User: The target is the DUF2007 domain-containing protein from Candidatus Nealsonbacteria bacterium.

Target sequence: MKSKDYILLITISEAEARMIQELLKKQEIPSELHPSPMADVLAGQAVHGNLLYQVRVPKESLEKAKKLLNLNEPSK

Starting nanobody, numbered sequentially: QVQLVESGGALVQPGGSLRLSCAASGFTVDDNLVRWYRQAPGKEREWVAGMYGRYGVTSYEDSVKGRFTISRDDARNTVYLQMNSLKPEDTAVYYCNVLNGGNYWGQGTQVTVSS

Backbone model:
Amino acid sequence: MKSKDYILLITISEAEARMIQELLKKQEIPSELHPSPMADVLAGQAVHGNLLYQVRVPKESLEKAKKLLNLNEPSK
Amino acid sequence: QVQLVESGGALVQPGGSLRLSCAASGFTVDDNLVRWYRQAPGKEREWVAGMYGRYGVTSYEDSVKGRFTISRDDARNTVYLQMNSLKPEDTAVYYCNVLNGGNYWGQGTQVTVSS
């Protein structure tokens, strides 16, 4: 059976990542959480918690997920 | 232009309650991921709570669960953080944030919990 390629959507704290998974689920977008080995930033701001997680989605769902979370072009 | 303005911070005694407000413009609070963060003196800014109103999703950091409640008023385009059973460790500047093509922050409102 062919597996789906999951790619990075956003890196964020564990609690926020779980909230984002719930949002994605409501739009029927599957997702996975993977621990991140480094502290990361969300749109240029340092976000600290115990651990950061990567929220990954299937490649074919990336654009839909970005639109849902308003991630396509940063406002500047 | 996206803007966030926090208010409602005050000095309160332990066990007290406060409601913070985050008045938003340039986006609708219902259709965006809106979050509360806080930063205590000498510490890093930490996430407290988040909401995506249209999808009925809320989430809280473990140390505030059961004490804090995030809510919204769509007519006023405002997000609230109701803080009950306040403790000295809740002392911080509280920031509202929206994820809208990037992170946008308000200027913060000071909450001090002290006898």
């Amino acid at each position: 059976m062919k597996s789906k390629d999951y790619i990075l959507l956003i890196t964020i704290s564990e609690a926020e990542a779980r909230m984002i998974q719930e949002l994605l689920k409501k739009q029927e977008i599957p997702s996975e959480l993977h621990p991140s080995p480094m502290a990361d930033v969300l749109a240029g701001q340092a976000v600290h918690g115990n651990l950061l997680y990567q929220v990954r989605v299937p490649k074919e769902s990336l654009e839909k997920a970005k639109k849902l979370l308003n991630l396509n072009e940063p406002s500047k | 232009q996206v803007q966030l303005v926090e208010s409602g911070g005050a000095l309160v005694q332990p066990g007290g309650s406060l409601r913070l407000s985050c008045a938003a413009s340039g986006f609708t609070v219902d259709d965006n991921l809106v979050r509360w963060y806080r930063q205590a003196p000498g510490k890093e800014r930490e996430w407290v709570a988040g909401m995506y109103g249209r999808y009925g999703v809320t989430s809280y950091e473990d140390s505030v669960k059961g004490r804090f409640t995030i809510s919204r008023d769509d007519a006023r385009n405002t997000v609230y953080l109701q803080m009950n059973s306040l403790k000295p460790e809740d002392t911080a500047v509280y920031y509202c944030n929206v994820l809208n093509g990037g992170n946008y922050w308000g200027q913060g409102t000071q909450v001090t919990v002290s006898s």

All structures and binding outcomes here are computed predictions, not measurements.

What happens when the nanobody's CDR3 takes Leu99 to Pro and Gly101 to His?

Advisor: The variant ranks lower than the starting design, which stays the baseline. Originally, Leu99 rests against the target's Leu71, and Gly101 forms a backbone-to-backbone hydrogen bond with the target's Asn70. The variant has no reliable placement, but proline's rigidity or the loss of glycine's flexibility could distort this loop.

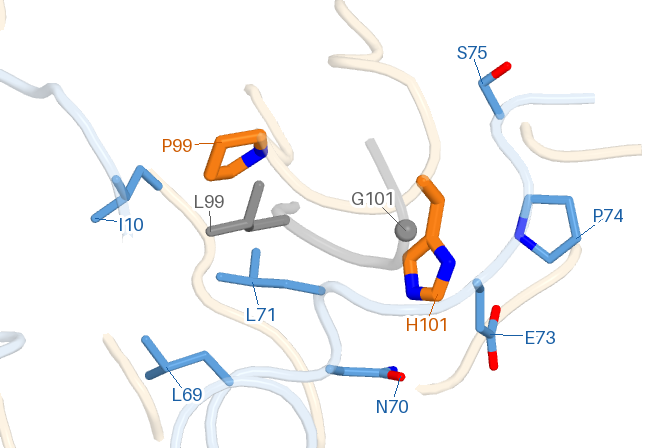
Leu99 to Pro and Gly101 to His near target Asn70 and Leu71, with old side chains gray, new ones orange and target residues blue. Throughout, dashed lines are the polar contacts of just the one model drawn; the description keeps to bonds found in a majority of the models.

User: What about Tyr55 to His in CDR2, with Gly102 to Gln in CDR3?

Advisor: Predicted affinity falls. Tyr55 lies against the target's Leu23, Gln27 and Leu68, while Gly102 only grazes its Asn70. Polar histidine may suit those leucines poorly, though the new pose is uncertain and glutamine could also be responsible.

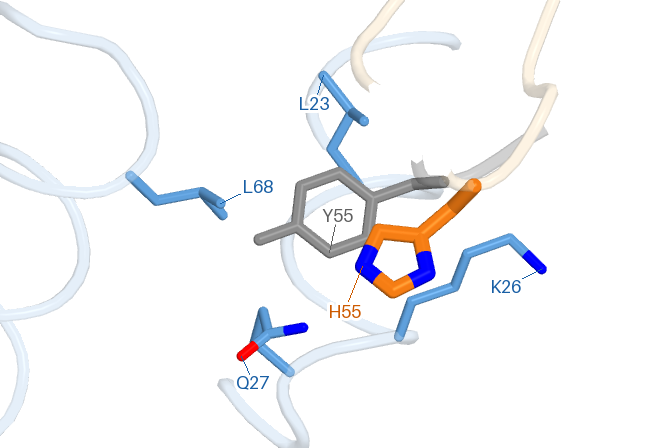
Tyr55 to His, overlaid on the baseline pose, near target Leu23, Gln27 and Leu68.

User: And Leu99 to Met with Tyr104 to Thr, both in CDR3?

Advisor: The ranking is essentially unchanged, so the baseline stays. Met99 keeps the contact with the target's Leu71 and also reaches its Ile10, suggesting that another flexible hydrophobic side chain fits here. Neither residue at 104 touches the target consistently.

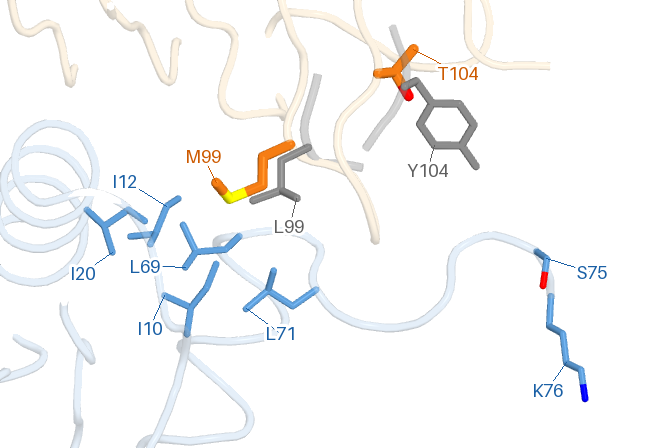
Leu99 to Met and Tyr104 to Thr, with target Ile10, Leu71 and Ser75.

User: How does Leu33 to Arg in CDR1 fare with Tyr55 to Phe?

Advisor: By the model, it is less likely to bind, and its position is unresolved. Leu33 sits against the target's Met19, a greasy neighbour that may disfavor charged arginine. Phenylalanine keeps the ring at 55 and drops only the hydroxyl, but its effect cannot be separated.

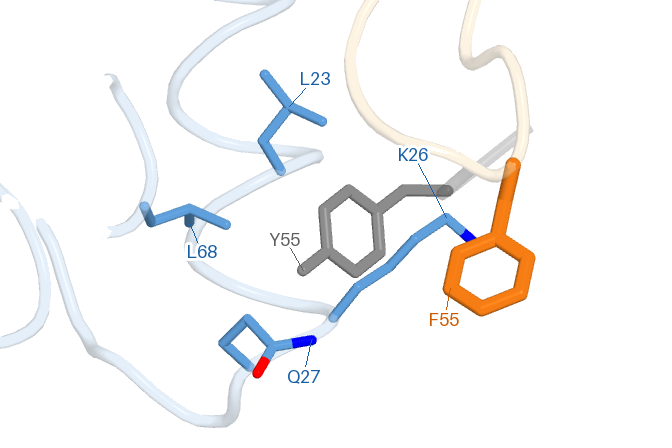
Tyr55 to Phe, overlaid on the baseline pose, near target Leu23, Gln27 and Leu68.

User: What about Asp30 to Tyr in CDR1, with Tyr104 to Asn?

Advisor: This variant ranks higher and becomes the baseline. Neither position makes a lasting target contact before or after, so the contacts do not explain the gain.

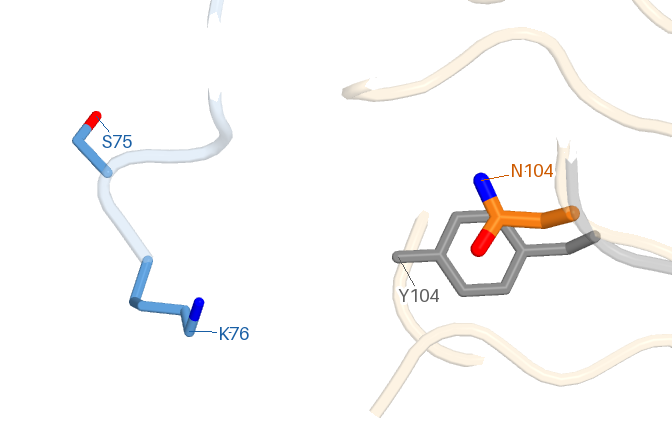
Tyr104 to Asn, with target Ser75 and Lys76.

User: On that baseline, what do Leu99 to Glu and Gly101 to Ser do?

Advisor: Predicted affinity falls sharply, and no dependable pose emerges. Glutamate puts a charge where leucine meets the target's Leu71, a plausible penalty. Serine simultaneously alters the residue bonded to the target's Asn70.

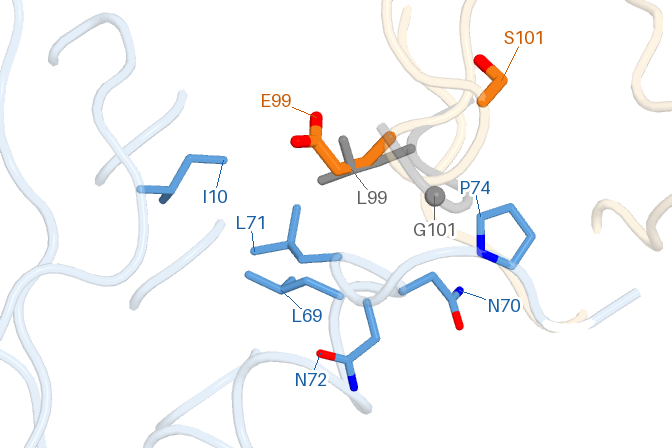
Leu99 to Glu and Gly101 to Ser, overlaid on the baseline pose, near target Asn70 and Leu71.

User: And Leu99 to Pro with Gly101 to Asn?

Advisor: It ranks lower. The model cannot place it confidently, so the contacts with the target's Leu71 and Asn70 are in doubt. Both Pro99 variants lose ground, which suggests proline is a problem, although each also replaces Gly101.

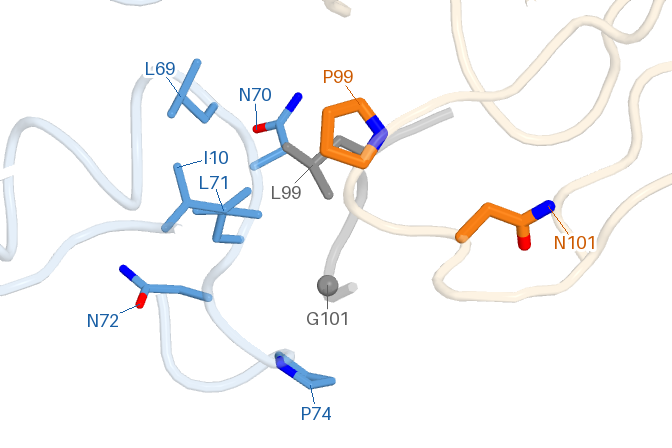
Leu99 to Pro and Gly101 to Asn near target Asn70 and Leu71.

User: What about Tyr52 to Lys in CDR2, with Gly101 to Ala?

Advisor: The model finds this much less likely to bind. Tyr52 leans on the target's Leu23 and hydrogen-bonds to the backbone of its Leu68, while Gly101 holds its Asn70. Lysine probably cannot reproduce tyrosine's combination of flat ring and well-placed hydroxyl, but there is no trustworthy pose to check.

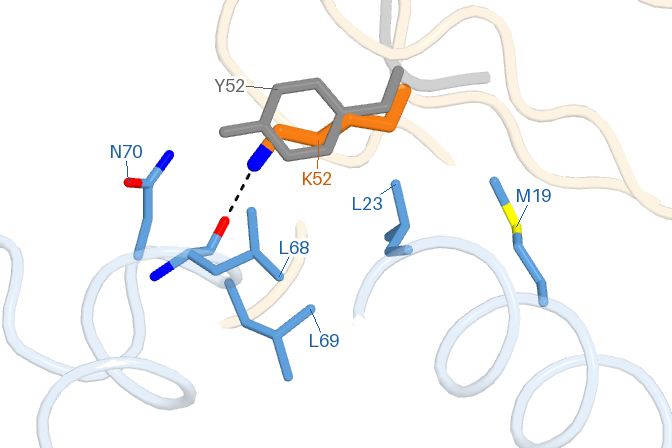
Tyr52 to Lys near target Leu23 and Leu68.

User: How about Leu99 to Asp and Gly101 to Tyr?

Advisor: The ranking drops steeply, with no settled binding geometry. As with glutamate, an acid beside the target's Leu71 may be costly. A bulky tyrosine could also crowd the backbone bond to the target's Asn70.

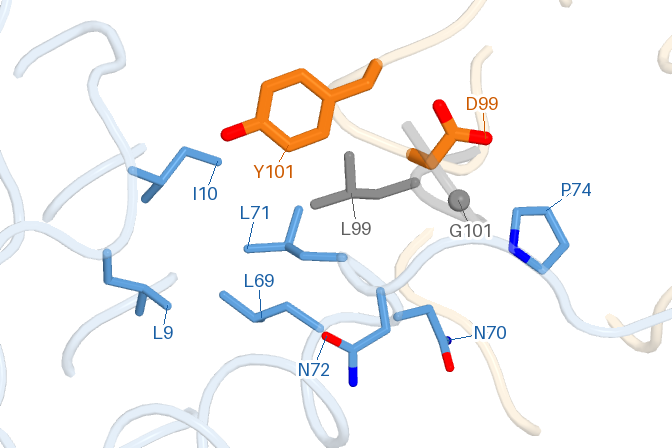
Leu99 to Asp and Gly101 to Tyr, overlaid on the baseline pose, near target Asn70 and Leu71.

User: What follows from Asn32 to His in CDR1, with Tyr55 to Val?

Advisor: Predicted affinity rises, and both mutations join the baseline. His32 packs against the target's Asn70, where asparagine made a hydrogen bond. Val55 keeps the target's Leu23 and trades its Gln27 and Leu68 for Lys26, so a ring appears unnecessary here. Elsewhere, the nanobody's Arg35 shifts its packing from the target's Glu16 to Met19, its Tyr37 gains packing against Glu16, and its Val57 leaves Met19. Either mutation could drive the gain.

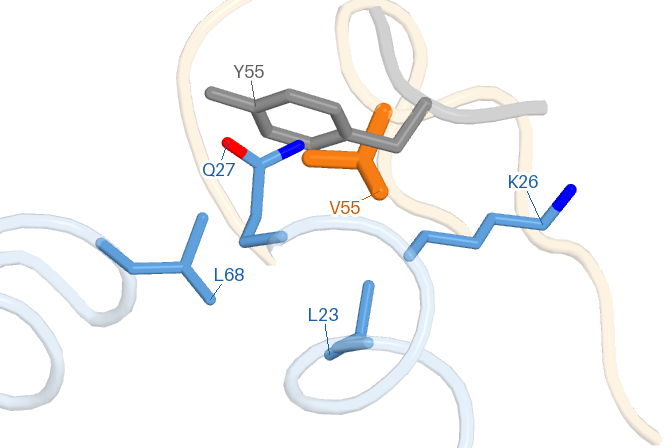
Tyr55 to Val near target Leu23, Lys26, Gln27 and Leu68.

User: And Arg35 to Pro in CDR1, with Gly50 to Glu in CDR2?

Advisor: Binding becomes far less likely, by the model, and the pose is undetermined. Proline removes Arg35's salt bridge with the target's Glu16 and may disrupt the nanobody's strand. Glutamate adds bulk and charge where Gly50 just brushes the target's Met19.

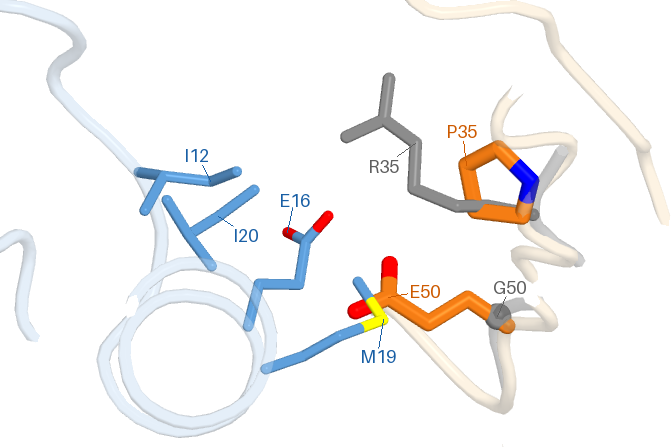
Arg35 to Pro and Gly50 to Glu, overlaid on the baseline pose, near target Glu16 and Met19.

User: What about Val34 to Met in CDR1, with Asn100 to Asp in CDR3?

Advisor: It ranks higher, making it the new baseline. Position 34 has no stable target contact either way. Asn100 skims the target's Asn70 and Glu73, and Asp100 also skims its Leu69 and Leu71. The nanobody's Leu99 gains the target's Ile10 and Leu69, while its Arg35 loses Met19. Better hydrophobic seating of CDR3 may explain the gain, whichever mutation causes it.

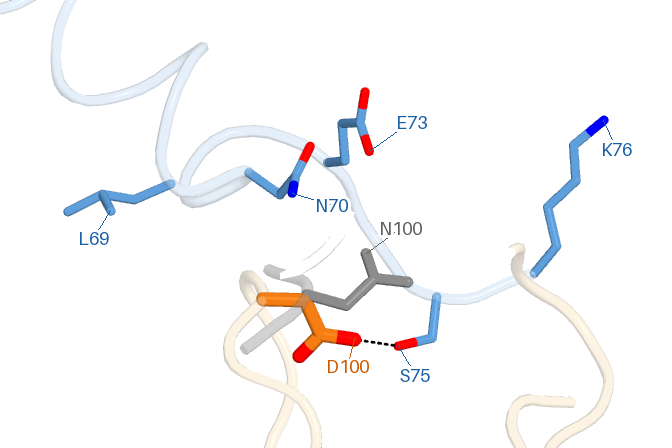
Asn100 to Asp near target Leu69, Asn70 and Glu73.

User: What do Leu33 to Ile and, in CDR2, Gly56 to Ala do?

Advisor: Predicted affinity falls a long way. Ile33 still meets the target's Met19 and Leu23, as leucine does, but Ala56 loses glycine's faint contact with its Lys26. The nanobody's Trp47 also loses the target's Met19, and its Leu99 loses Leu69. Isoleucine's earlier branching or a stiffer CDR2 might shift the fit, though these small contact changes hardly explain so large a drop.

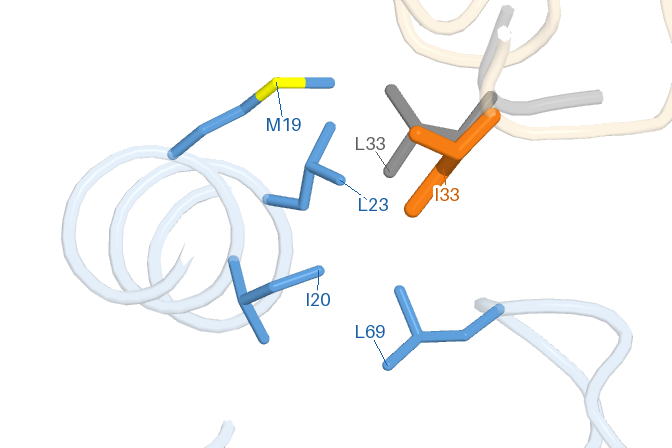
Leu33 to Ile near target Met19 and Leu23.

User: And His32 to Ile with Gly102 to Tyr?

Advisor: This ranks far lower and lacks a convincing pose. Isoleucine replaces the polar ring lying against the target's Asn70, and tyrosine may be too large where Gly102 narrowly reaches the target's Ser75.

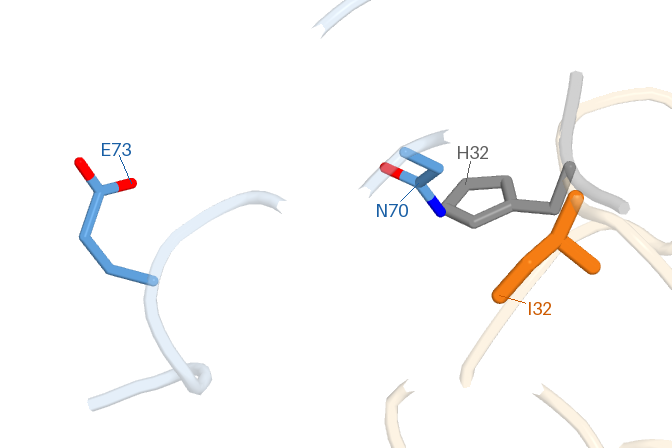
His32 to Ile near target Asn70 and Glu73.

User: How about Leu33 to Val, with Ser59 to Leu in CDR2?

Advisor: The model rates it much less likely to bind and cannot position it reliably. Both original residues touch the target's Met19, and Leu33 also reaches its Leu23. Valine may be too short, or leucine at 59 too bulky.

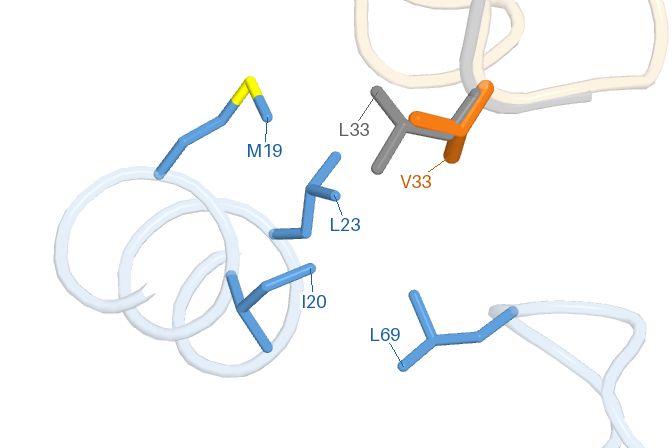
Leu33 to Val, overlaid on the baseline pose, near target Met19 and Leu23.

User: What about Arg54 to Gln in CDR2, with Gly101 to Ser?

Advisor: Predicted affinity holds about level, and the baseline stays. Gln54 loses arginine's marginal contact with the target's Leu68. Ser101 preserves the backbone bond to the target's Asn70, and both packs against its Glu73 and hydrogen-bonds to that residue's backbone. Serine thus seems tolerable, pointing to Glu99 as the likelier cause of the earlier loss, albeit on a different baseline.

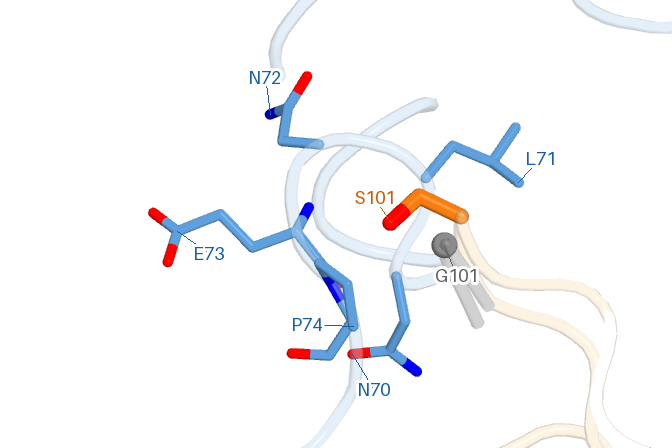
Gly101 to Ser near target Asn70 and Glu73.

User: And Gly50 to Leu with Arg54 to Tyr?

Advisor: It ranks much lower, with no credible placement. Gly50 and Arg54 only graze the target's Met19 and Leu68, respectively. Both variants that enlarge position 50 do badly, suggesting little room there, although neither tests that mutation alone.

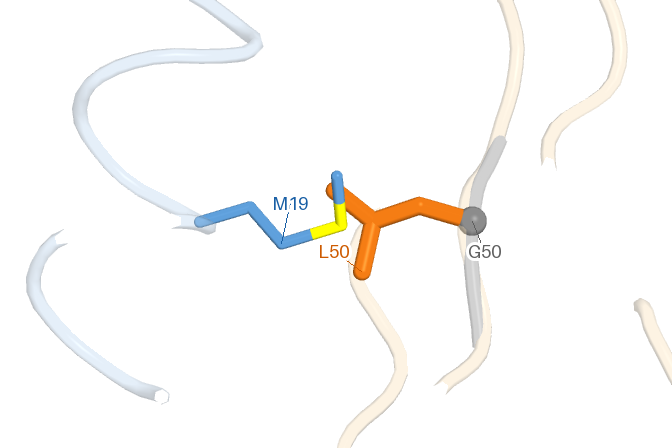
Gly50 to Leu, overlaid on the baseline pose, beside target Met19.

User: Which design is best overall, and what does this target want?

Advisor: The best carries Asp30 to Tyr, Asn32 to His, Val34 to Met, Tyr55 to Val, Asn100 to Asp and Tyr104 to Asn. It ranks far above the start, with a moderately confident predicted interface.

Final sequence: QVQLVESGGALVQPGGSLRLSCAASGFTVYDHLMRWYRQAPGKEREWVAGMYGRVGVTSYEDSVKGRFTISRDDARNTVYLQMNSLKPEDTAVYYCNVLDGGNNWGQGTQVTVSS

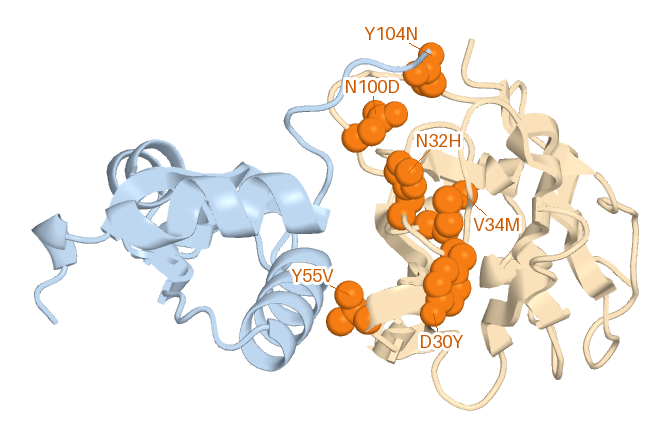
The final complex, with the target pale blue, the nanobody pale orange and side chains that differ from the start as orange spheres.

The predictions favor hydrophobic cover for the target's helical Met19 and Leu23, supplied by the nanobody's Leu33, Trp47, Tyr52, Val55 and Val57. They also favor a flexible hydrophobic residue at nanobody position 99, where leucine meets the target's Ile10, Leu69 and Leu71.

Polar anchors surround this packing. The nanobody's Arg35 and Tyr37 engage the target's Glu16, and its Tyr52 bonds to the backbone of the target's Leu68. The target's Asn70 is held by the nanobody's His32 ring and the backbones of Asp31 and Gly101.

Small residues look safest at nanobody positions 50, 56, 59 and 102, with glycine or serine at 101. The predictions argue against acid or proline at 99, replacing Leu33, Arg35 or Tyr52, and adding bulk beside the target's Met19. Because every variant pairs two mutations, these individual preferences remain inferences.